Engineer: The target is an AbrB/MazE/SpoVT family DNA-binding domain-containing protein from Eubacteriales.

Target sequence, whose residues take no prefix: MTAIIRRMDPLGRVVIPKSIREQLGWQEGTPIEVIGSDDGIYLREQQTLTLSERVRRLQKEAVQEGASVEVIYQMNQLLDVLEDC

Starting antibody Fv, numbered sequentially along each chain, heavy (H:) and light (L:): VH: QVQLQQSGAEVKKPGESLKISCEASGYIPDHFVIGWVRQMPGKGLEWMGIIILRYGLPRYSPPFQGQVTITADRSITTAYLEWSSLKASDTAMYYCARVSHKPRSREPIPWGQGTLVTVSS VL: DIQMTQSPDSLAVSLGERATINCESSQTLYDSLVGKDALAWYQQKPGQPPKLLISWASTRMSGVPDRFSGSGSGTSFTLTISSLQAEDVAVYYCQQQLDILFTFGQGTRLEIK

A model of the two together, with the target as the first chain:
Amino acid sequence: MTAIIRRMDPLGRVVIPKSIREQLGWQEGTPIEVIGSDDGIYLREQQTLTLSERVRRLQKEAVQEGASVEVIYQMNQLLDVLEDC
Amino acid sequence: QVQLQQSGAEVKKPGESLKISCEASGYIPDHFVIGWVRQMPGKGLEWMGIIILRYGLPRYSPPFQGQVTITADRSITTAYLEWSSLKASDTAMYYCARVSHKPRSREPIPWGQGTLVTVSS
Amino acid sequence: DIQMTQSPDSLAVSLGERATINCESSQTLYDSLVGKDALAWYQQKPGQPPKLLISWASTRMSGVPDRFSGSGSGTSFTLTISSLQAEDVAVYYCQQQLDILFTFGQGTRLEIK
């Protein structure tokens, strides 16, 4: 197993290796989430979701929270309108 | 573009169970909703209920609540209509149809071909 | 629950003449999300599934002849066949699509006089 080693500078910056950036399609301006954990940090590209995709995620959450079938159906109507372009 | 194929005609006796199917094929959107319609011999159309296929969530019209069960198998994009104990009054043609809400679409709304259920002693 | 009432129950019209079928709802069918009335018209011929003719009160579906038109708003709607053809003999249903009960009218049988 081969790790790429980088040093943190005095301002707390660490360079993400070019080979990794190219593999992931990250470039200048790519928004990155920085998520702390007990033993490290996790970096991932901030997800940019279309409005329809956001509504679908909310619908899944609404189902998990026990929303009525009427509410879930109304979210389907919203999706139909949003995708009717 | 979406096609609905229903299971074949059934001849049953009162008290028997039955499960008929409506299979969707073609491009199936994630928020696909199927409705079930009853038409008794010589009578009009009656909306029985819907199912939100993605979540298997049914909603029944009041006369059908507790009289039938609507379920789905999302893995094969199929909705079902089920009776635990058939009555002679269940004799009817049963249709499935897509519930569409795209307000500007002029595309035909798919209906299944119908499943004739005959319940007689 | 939204009740849907059609009139007349049956109608006989001469070929080439205008046929008019009315549908009344017990409450408004206006859908504020869409900005239109959630009312559909279906045609059903013997041995066939229903065929959607008109959606959203007045939008004619692809493949439906121009002689079919829908009008009305709120609680009162009309299906008009401007010049009746022999192939238009069928039962016609209105349906509210505002809530998930999708209530049909009782149907109107259209025949040639």

Analyst: Every structure and outcome here comes from prediction, not from measurement.

Engineer: Step 1 is H:H31N with H:R104N. H:H31 rests against N76 and L79 and hydrogen-bonds to D80, while H:R104 holds D84 through a salt bridge and hydrogen bonds. What happens?

Analyst: The variant ranks far lower and has no reliable pose. Losing the charge pair with D84 is a plausible cause, but either swap could contribute.

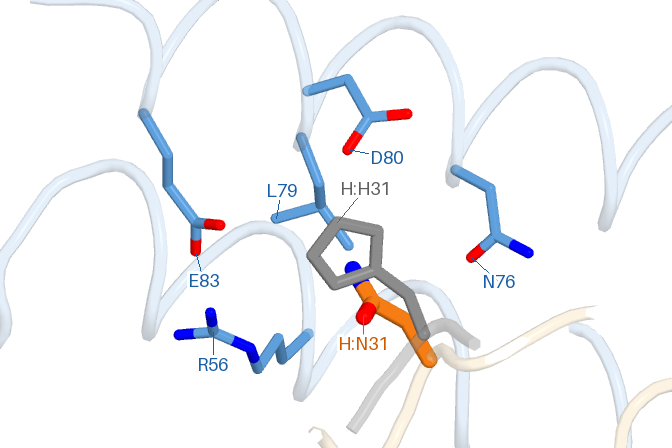
H:H31N overlaid on the earlier pose, with the old side chain gray, the new one orange, and target residues including N76, L79 and D80 blue. Only one of the repeated predictions is pictured each time, with dashes for its possible hydrogen bonds; the description keeps to bonds found in a majority of the models.

Engineer: Step 2 pairs H:S100L with L:I100L. The serine grazes D80, and the isoleucine lies against E70 and Y73.

Analyst: This is predicted to diminish binding. Both leucines keep those contacts and H:H101 gains a hydrogen bond to Q77, but H:P103 leaves V81 and D84. The heavy CDR3 loop may settle less favorably.

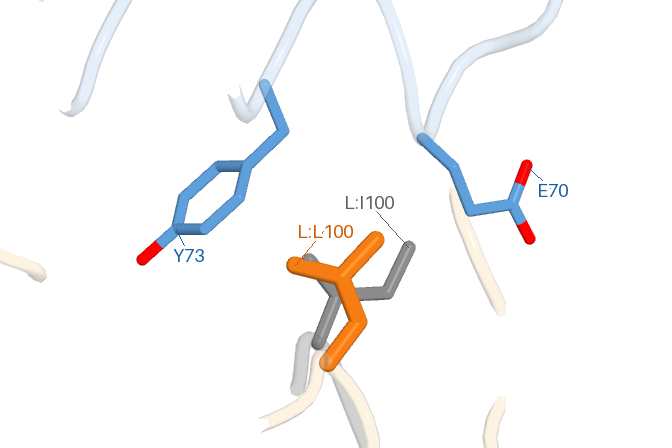
L:I100L beside target residues E70 and Y73.

Engineer: What about step 3, H:H101W with H:R104H? H:H101 only brushes D80, and H:R104 pairs with D84.

Analyst: It ranks lower. The placement is too uncertain to read contacts from, though a shorter, mostly neutral histidine would probably replace the arginine poorly.

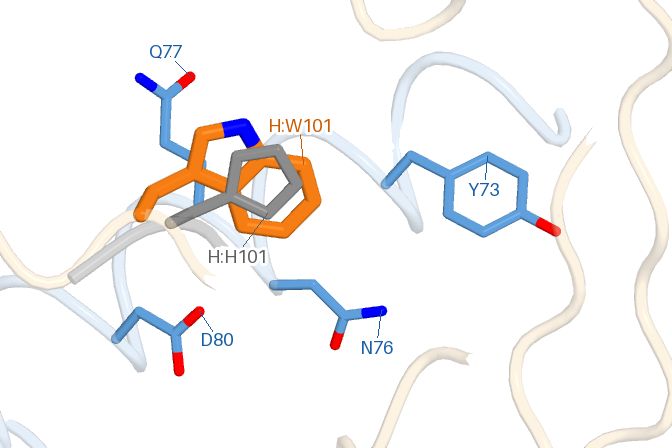
H:H101W with target residues Y73, N76, Q77 and D80.

Engineer: Step 4 combines H:Y55W with L:I100L. The tyrosine, in heavy CDR2, hydrogen-bonds to Q59 and lies across K60, V63 and I72. The isoleucine meets E70 and Y73.

Analyst: The pair is predicted to bind far worse, with no dependable pose. Tryptophan may fit that helical surface badly, being larger and lacking the hydroxyl, but its effect isn't isolated.

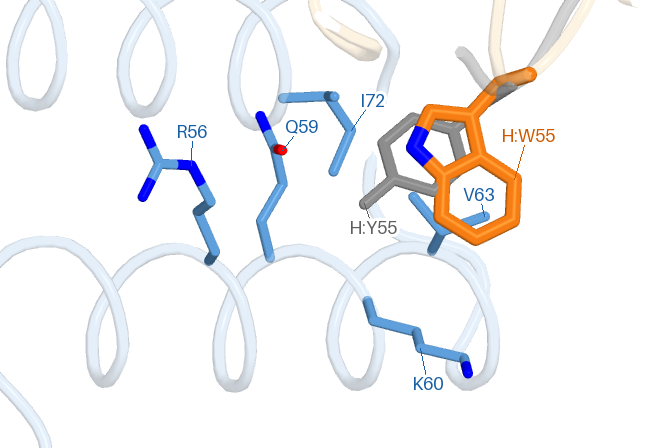
H:Y55W overlaid on the earlier pose, near target residues Q59, K60, V63 and I72.

Engineer: Step 5 is H:H31K and L:V34L. The histidine touches N76, L79 and D80, and the valine just reaches V81.

Analyst: The rank is about unchanged, so the start remains the best design so far. The lysine forms salt bridges with D80 and E83, and the leucine settles against V81. These gains may be offset because the lysine nears the positive R56, H:L57 leaves I72, and H:R104 loses part of its hold on D84.

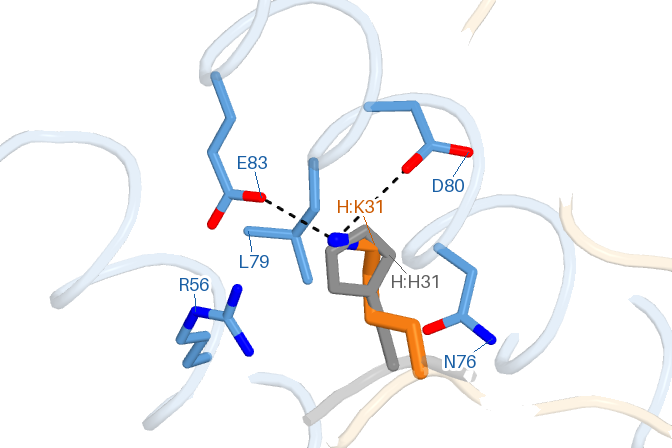
H:H31K among target residues R56, N76, L79, D80 and E83.

Engineer: In step 6, H:R59L and H:R104I replace two arginines. H:R59 touches V69 and forms a salt bridge with E70, as H:R104 does with D84.

Analyst: That is predicted to diminish binding sharply, and no clear pose emerges. These acidic sites probably want a positive partner, which neither hydrocarbon side chain supplies.

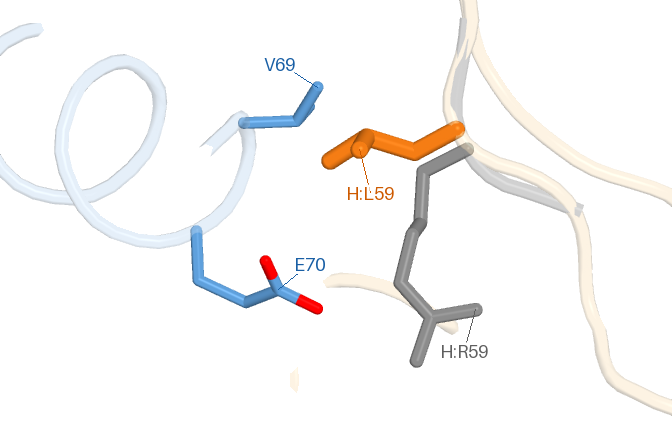
H:R59L overlaid on the earlier pose, beside target residues V69 and E70.

Engineer: Step 7 makes H:I52V and H:Y55H. The isoleucine sits on I72 and Y73, next to the tyrosine's patch of Q59, K60, V63 and I72.

Analyst: It ranks far lower, without a trustworthy pose. Both side chains shrink, so they may cover too little of this largely hydrophobic surface.

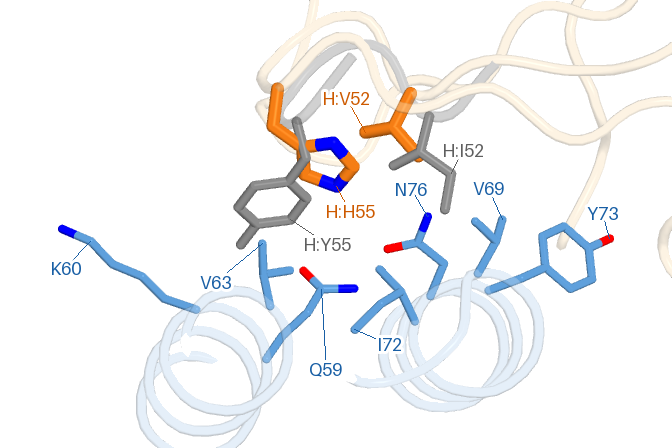
H:I52V and H:Y55H overlaid on the earlier pose, with target residues including Q59, V63, I72 and Y73.

Engineer: Step 8 reverses two charges with H:D30R and H:R104E. The aspartate skims R56, and the arginine pairs with D84.

Analyst: The variant is predicted to bind far worse. Its geometry is uncertain, but repulsion is a reasonable guess, since the earlier pose would put arginine near R56 and glutamate near D84.

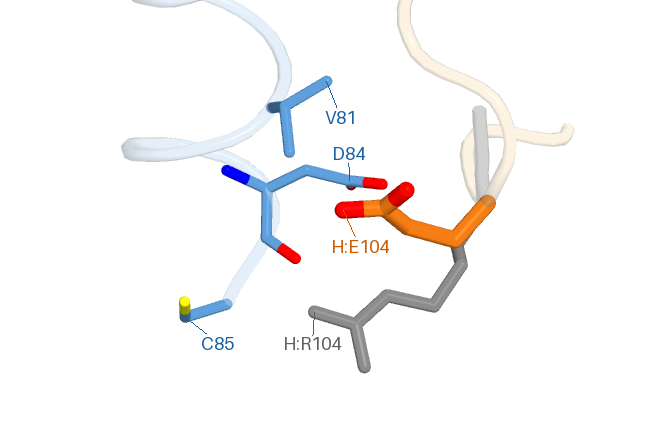
H:R104E overlaid on the earlier pose, near target residues V81, D84 and C85.

Engineer: How does step 9 fare, with H:K102N and L:D31Y? The lysine leans on D84, and the aspartate has marginal contact with Q77.

Analyst: It ranks about level, and neither swap is kept. The asparagine hydrogen-bonds to D84, while the tyrosine bonds to Q74 and rests on Q77. However, H:P103 leaves D84 and H:R104 loses a backbone hydrogen bond to it, so gains and losses may cancel.

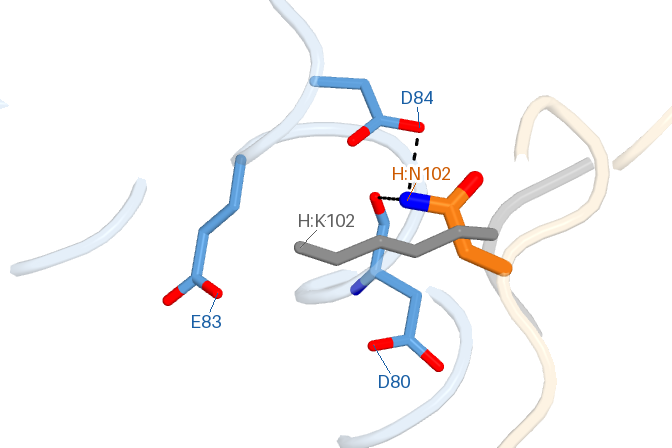
H:K102N with target residues D80, E83 and D84.

Engineer: Step 10 is H:S100V with L:D99G. The serine grazes D80, and the aspartate, in light CDR3, has no lasting target contact.

Analyst: This is predicted to boost binding, and both swaps carry forward. The valine presses against D80, and the glycine backbone hydrogen-bonds to Y73. H:H101 gains a bond to Q77 and the H:S105 backbone one to D84, although some contacts go, including the H:Y55 bond to Q59. Glycine may let the backbone approach Y73, but the swaps share the credit.

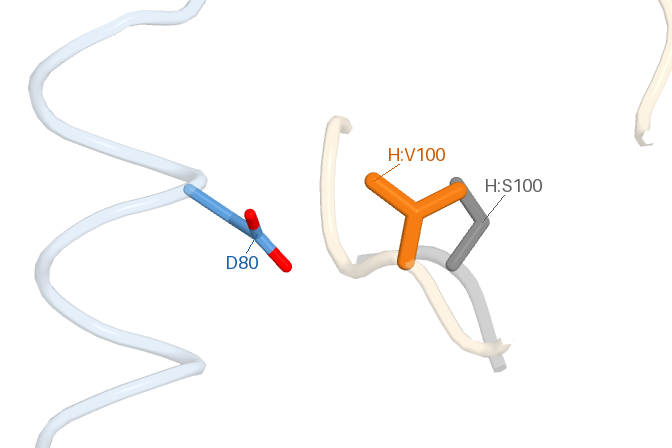
H:S100V beside target residue D80.

Engineer: On that design, step 11 makes H:H31N and L:V34A. The histidine now touches L79 and bonds to D80, and the valine hardly meets V81.

Analyst: It ranks higher and becomes the best design so far. The asparagine keeps the D80 bond and contacts N76, and H:Y55 regains its bond to Q59. The alanine makes no steady contact, but may leave room for L:L33, which now lies against Q77 and V81. H:H31N also appears in step 1, which points to H:R104N as the problem there, though the backgrounds differ.

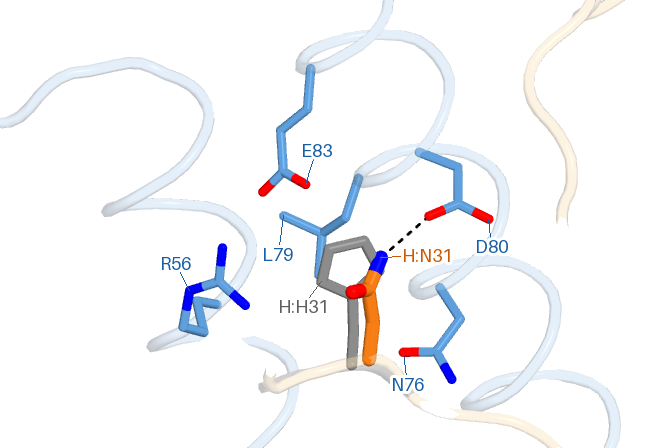
H:H31N among target residues R56, N76, L79, D80 and E83.

Engineer: Step 12 brings H:N31F and L:G99T. The asparagine contacts N76 and D80, and the glycine has its backbone bond to Y73.

Analyst: These are predicted to diminish binding greatly. The phenylalanine touches Q59, I72 and N76 but makes no bond to D80, and the threonine loses Y73. H:I52 also leaves Y73, and H:Y55 leaves Q59. Added bulk may be displacing the neighboring contacts.

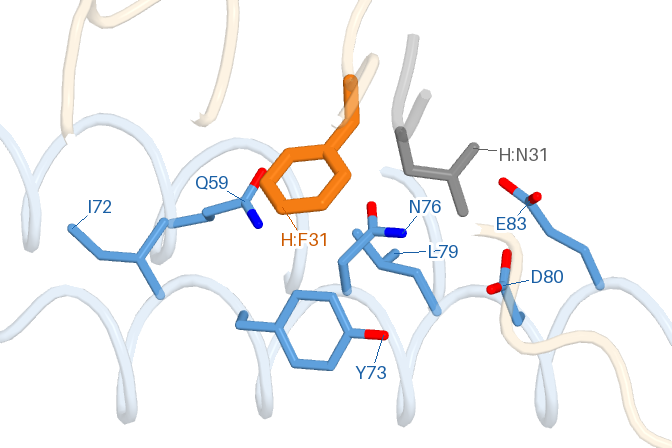
H:N31F with target residues including Q59, I72, N76 and D80.

Engineer: Step 13 is H:N31D with H:R54G. The asparagine rests on N76 and bonds to D80, while the arginine has no consistent target partner.

Analyst: The variant is predicted to bind better, so both swaps stay. The aspartate trades D80 for a salt bridge with R56 and hydrogen bonds to Q59 and N76. H:D30 now pairs with K60, H:V33 meets Y73, and H:I52 reaches V69. An acidic heavy CDR1 seems to suit this basic patch, and removing the arginine may also help through charge or flexibility.

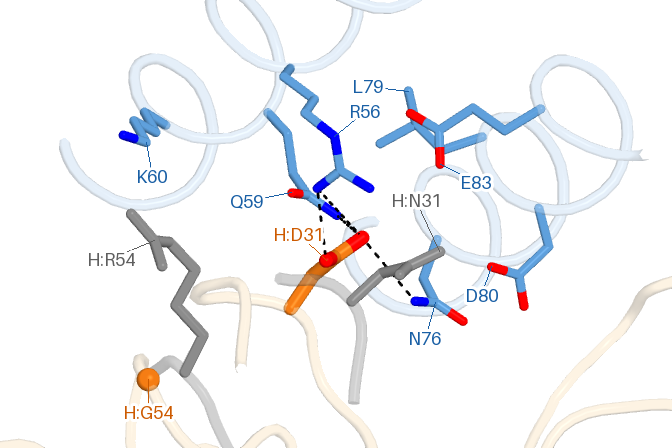
H:N31D and H:R54G with target residues including R56, Q59, K60 and N76.

Engineer: Step 14 introduces two serines, H:P29S and L:G99S. The proline brushes R56, and the glycine backbone bonds to Y73.

Analyst: It ranks lower than the best design so far. H:S29 still only brushes R56, while L:S99 loses the Y73 bond. The H:D31 bond to Q59 and the L:I100 contact with V69 also go. As with threonine, a side chain here may disfavor the backbone shape that glycine allows.

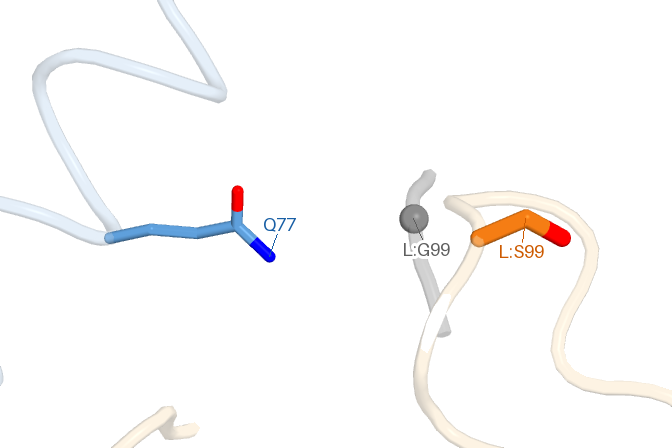
L:G99S shown with target residue Q77.

Engineer: Step 15 combines H:D31T and H:R104N. The aspartate engages R56, Q59 and N76, and the arginine pairs with D84.

Analyst: This is predicted to bind worse. The threonine keeps only N76, and the asparagine hydrogen-bonds to D84 without a salt bridge. H:D30 also loses K60. Neutral polar groups apparently do not make up for the lost charge pairs.

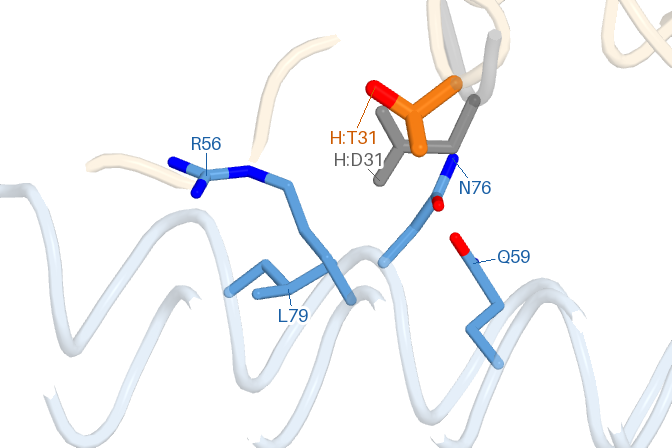
H:D31T near target residues R56, Q59, N76 and L79.

Engineer: Which design is best overall?

Analyst: The one from step 13, which is predicted to bind far better than the start and has a confidently modelled interface. Relative to the start, it carries H:H31D, H:R54G, H:S100V, L:V34A and L:D99G.

Its sequence is: VH: QVQLQQSGAEVKKPGESLKISCEASGYIPDDFVIGWVRQMPGKGLEWMGIIILGYGLPRYSPPFQGQVTITADRSITTAYLEWSSLKASDTAMYYCARVVHKPRSREPIPWGQGTLVTVSS VL: DIQMTQSPDSLAVSLGERATINCESSQTLYDSLAGKDALAWYQQKPGQPPKLLISWASTRMSGVPDRFSGSGSGTSFTLTISSLQAEDVAVYYCQQQLGILFTFGQGTRLEIK

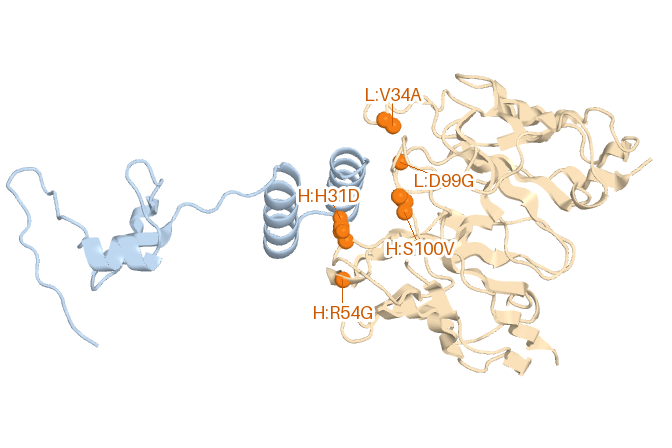
The whole final complex, with the target pale blue, the binder pale orange, and side chains that differ from the start as orange spheres.

Engineer: So what does this target want from a binder?

Analyst: The predictions favor a hydrophobic center with matched charges around it. H:V33, H:I52, H:L57, H:V99 and L:I100 together cover V69, I72 and Y73. The H:Y55 ring extends that cover to V63 while the residue bonds to Q59, and L:L33 lies on Q77, L78 and V81.

The basic patch favors acids, with H:D31 facing R56 and H:D30 facing K60. The acidic sites favor arginines, with H:R59 at E70 and H:R104 at D84, while H:H101 adds hydrogen bonds to Q77 and D80. Small residues also have a place: of those tried at its position, only L:G99 makes the backbone bond to Y73.

The predictions argue against replacing H:R104 or H:Y55, putting a bulky hydrophobic ring in place of H:D31, or giving L:G99 a side chain. Because the swaps come in pairs, each of these preferences is an inference, and any new contact has to be weighed against what its neighbors lose.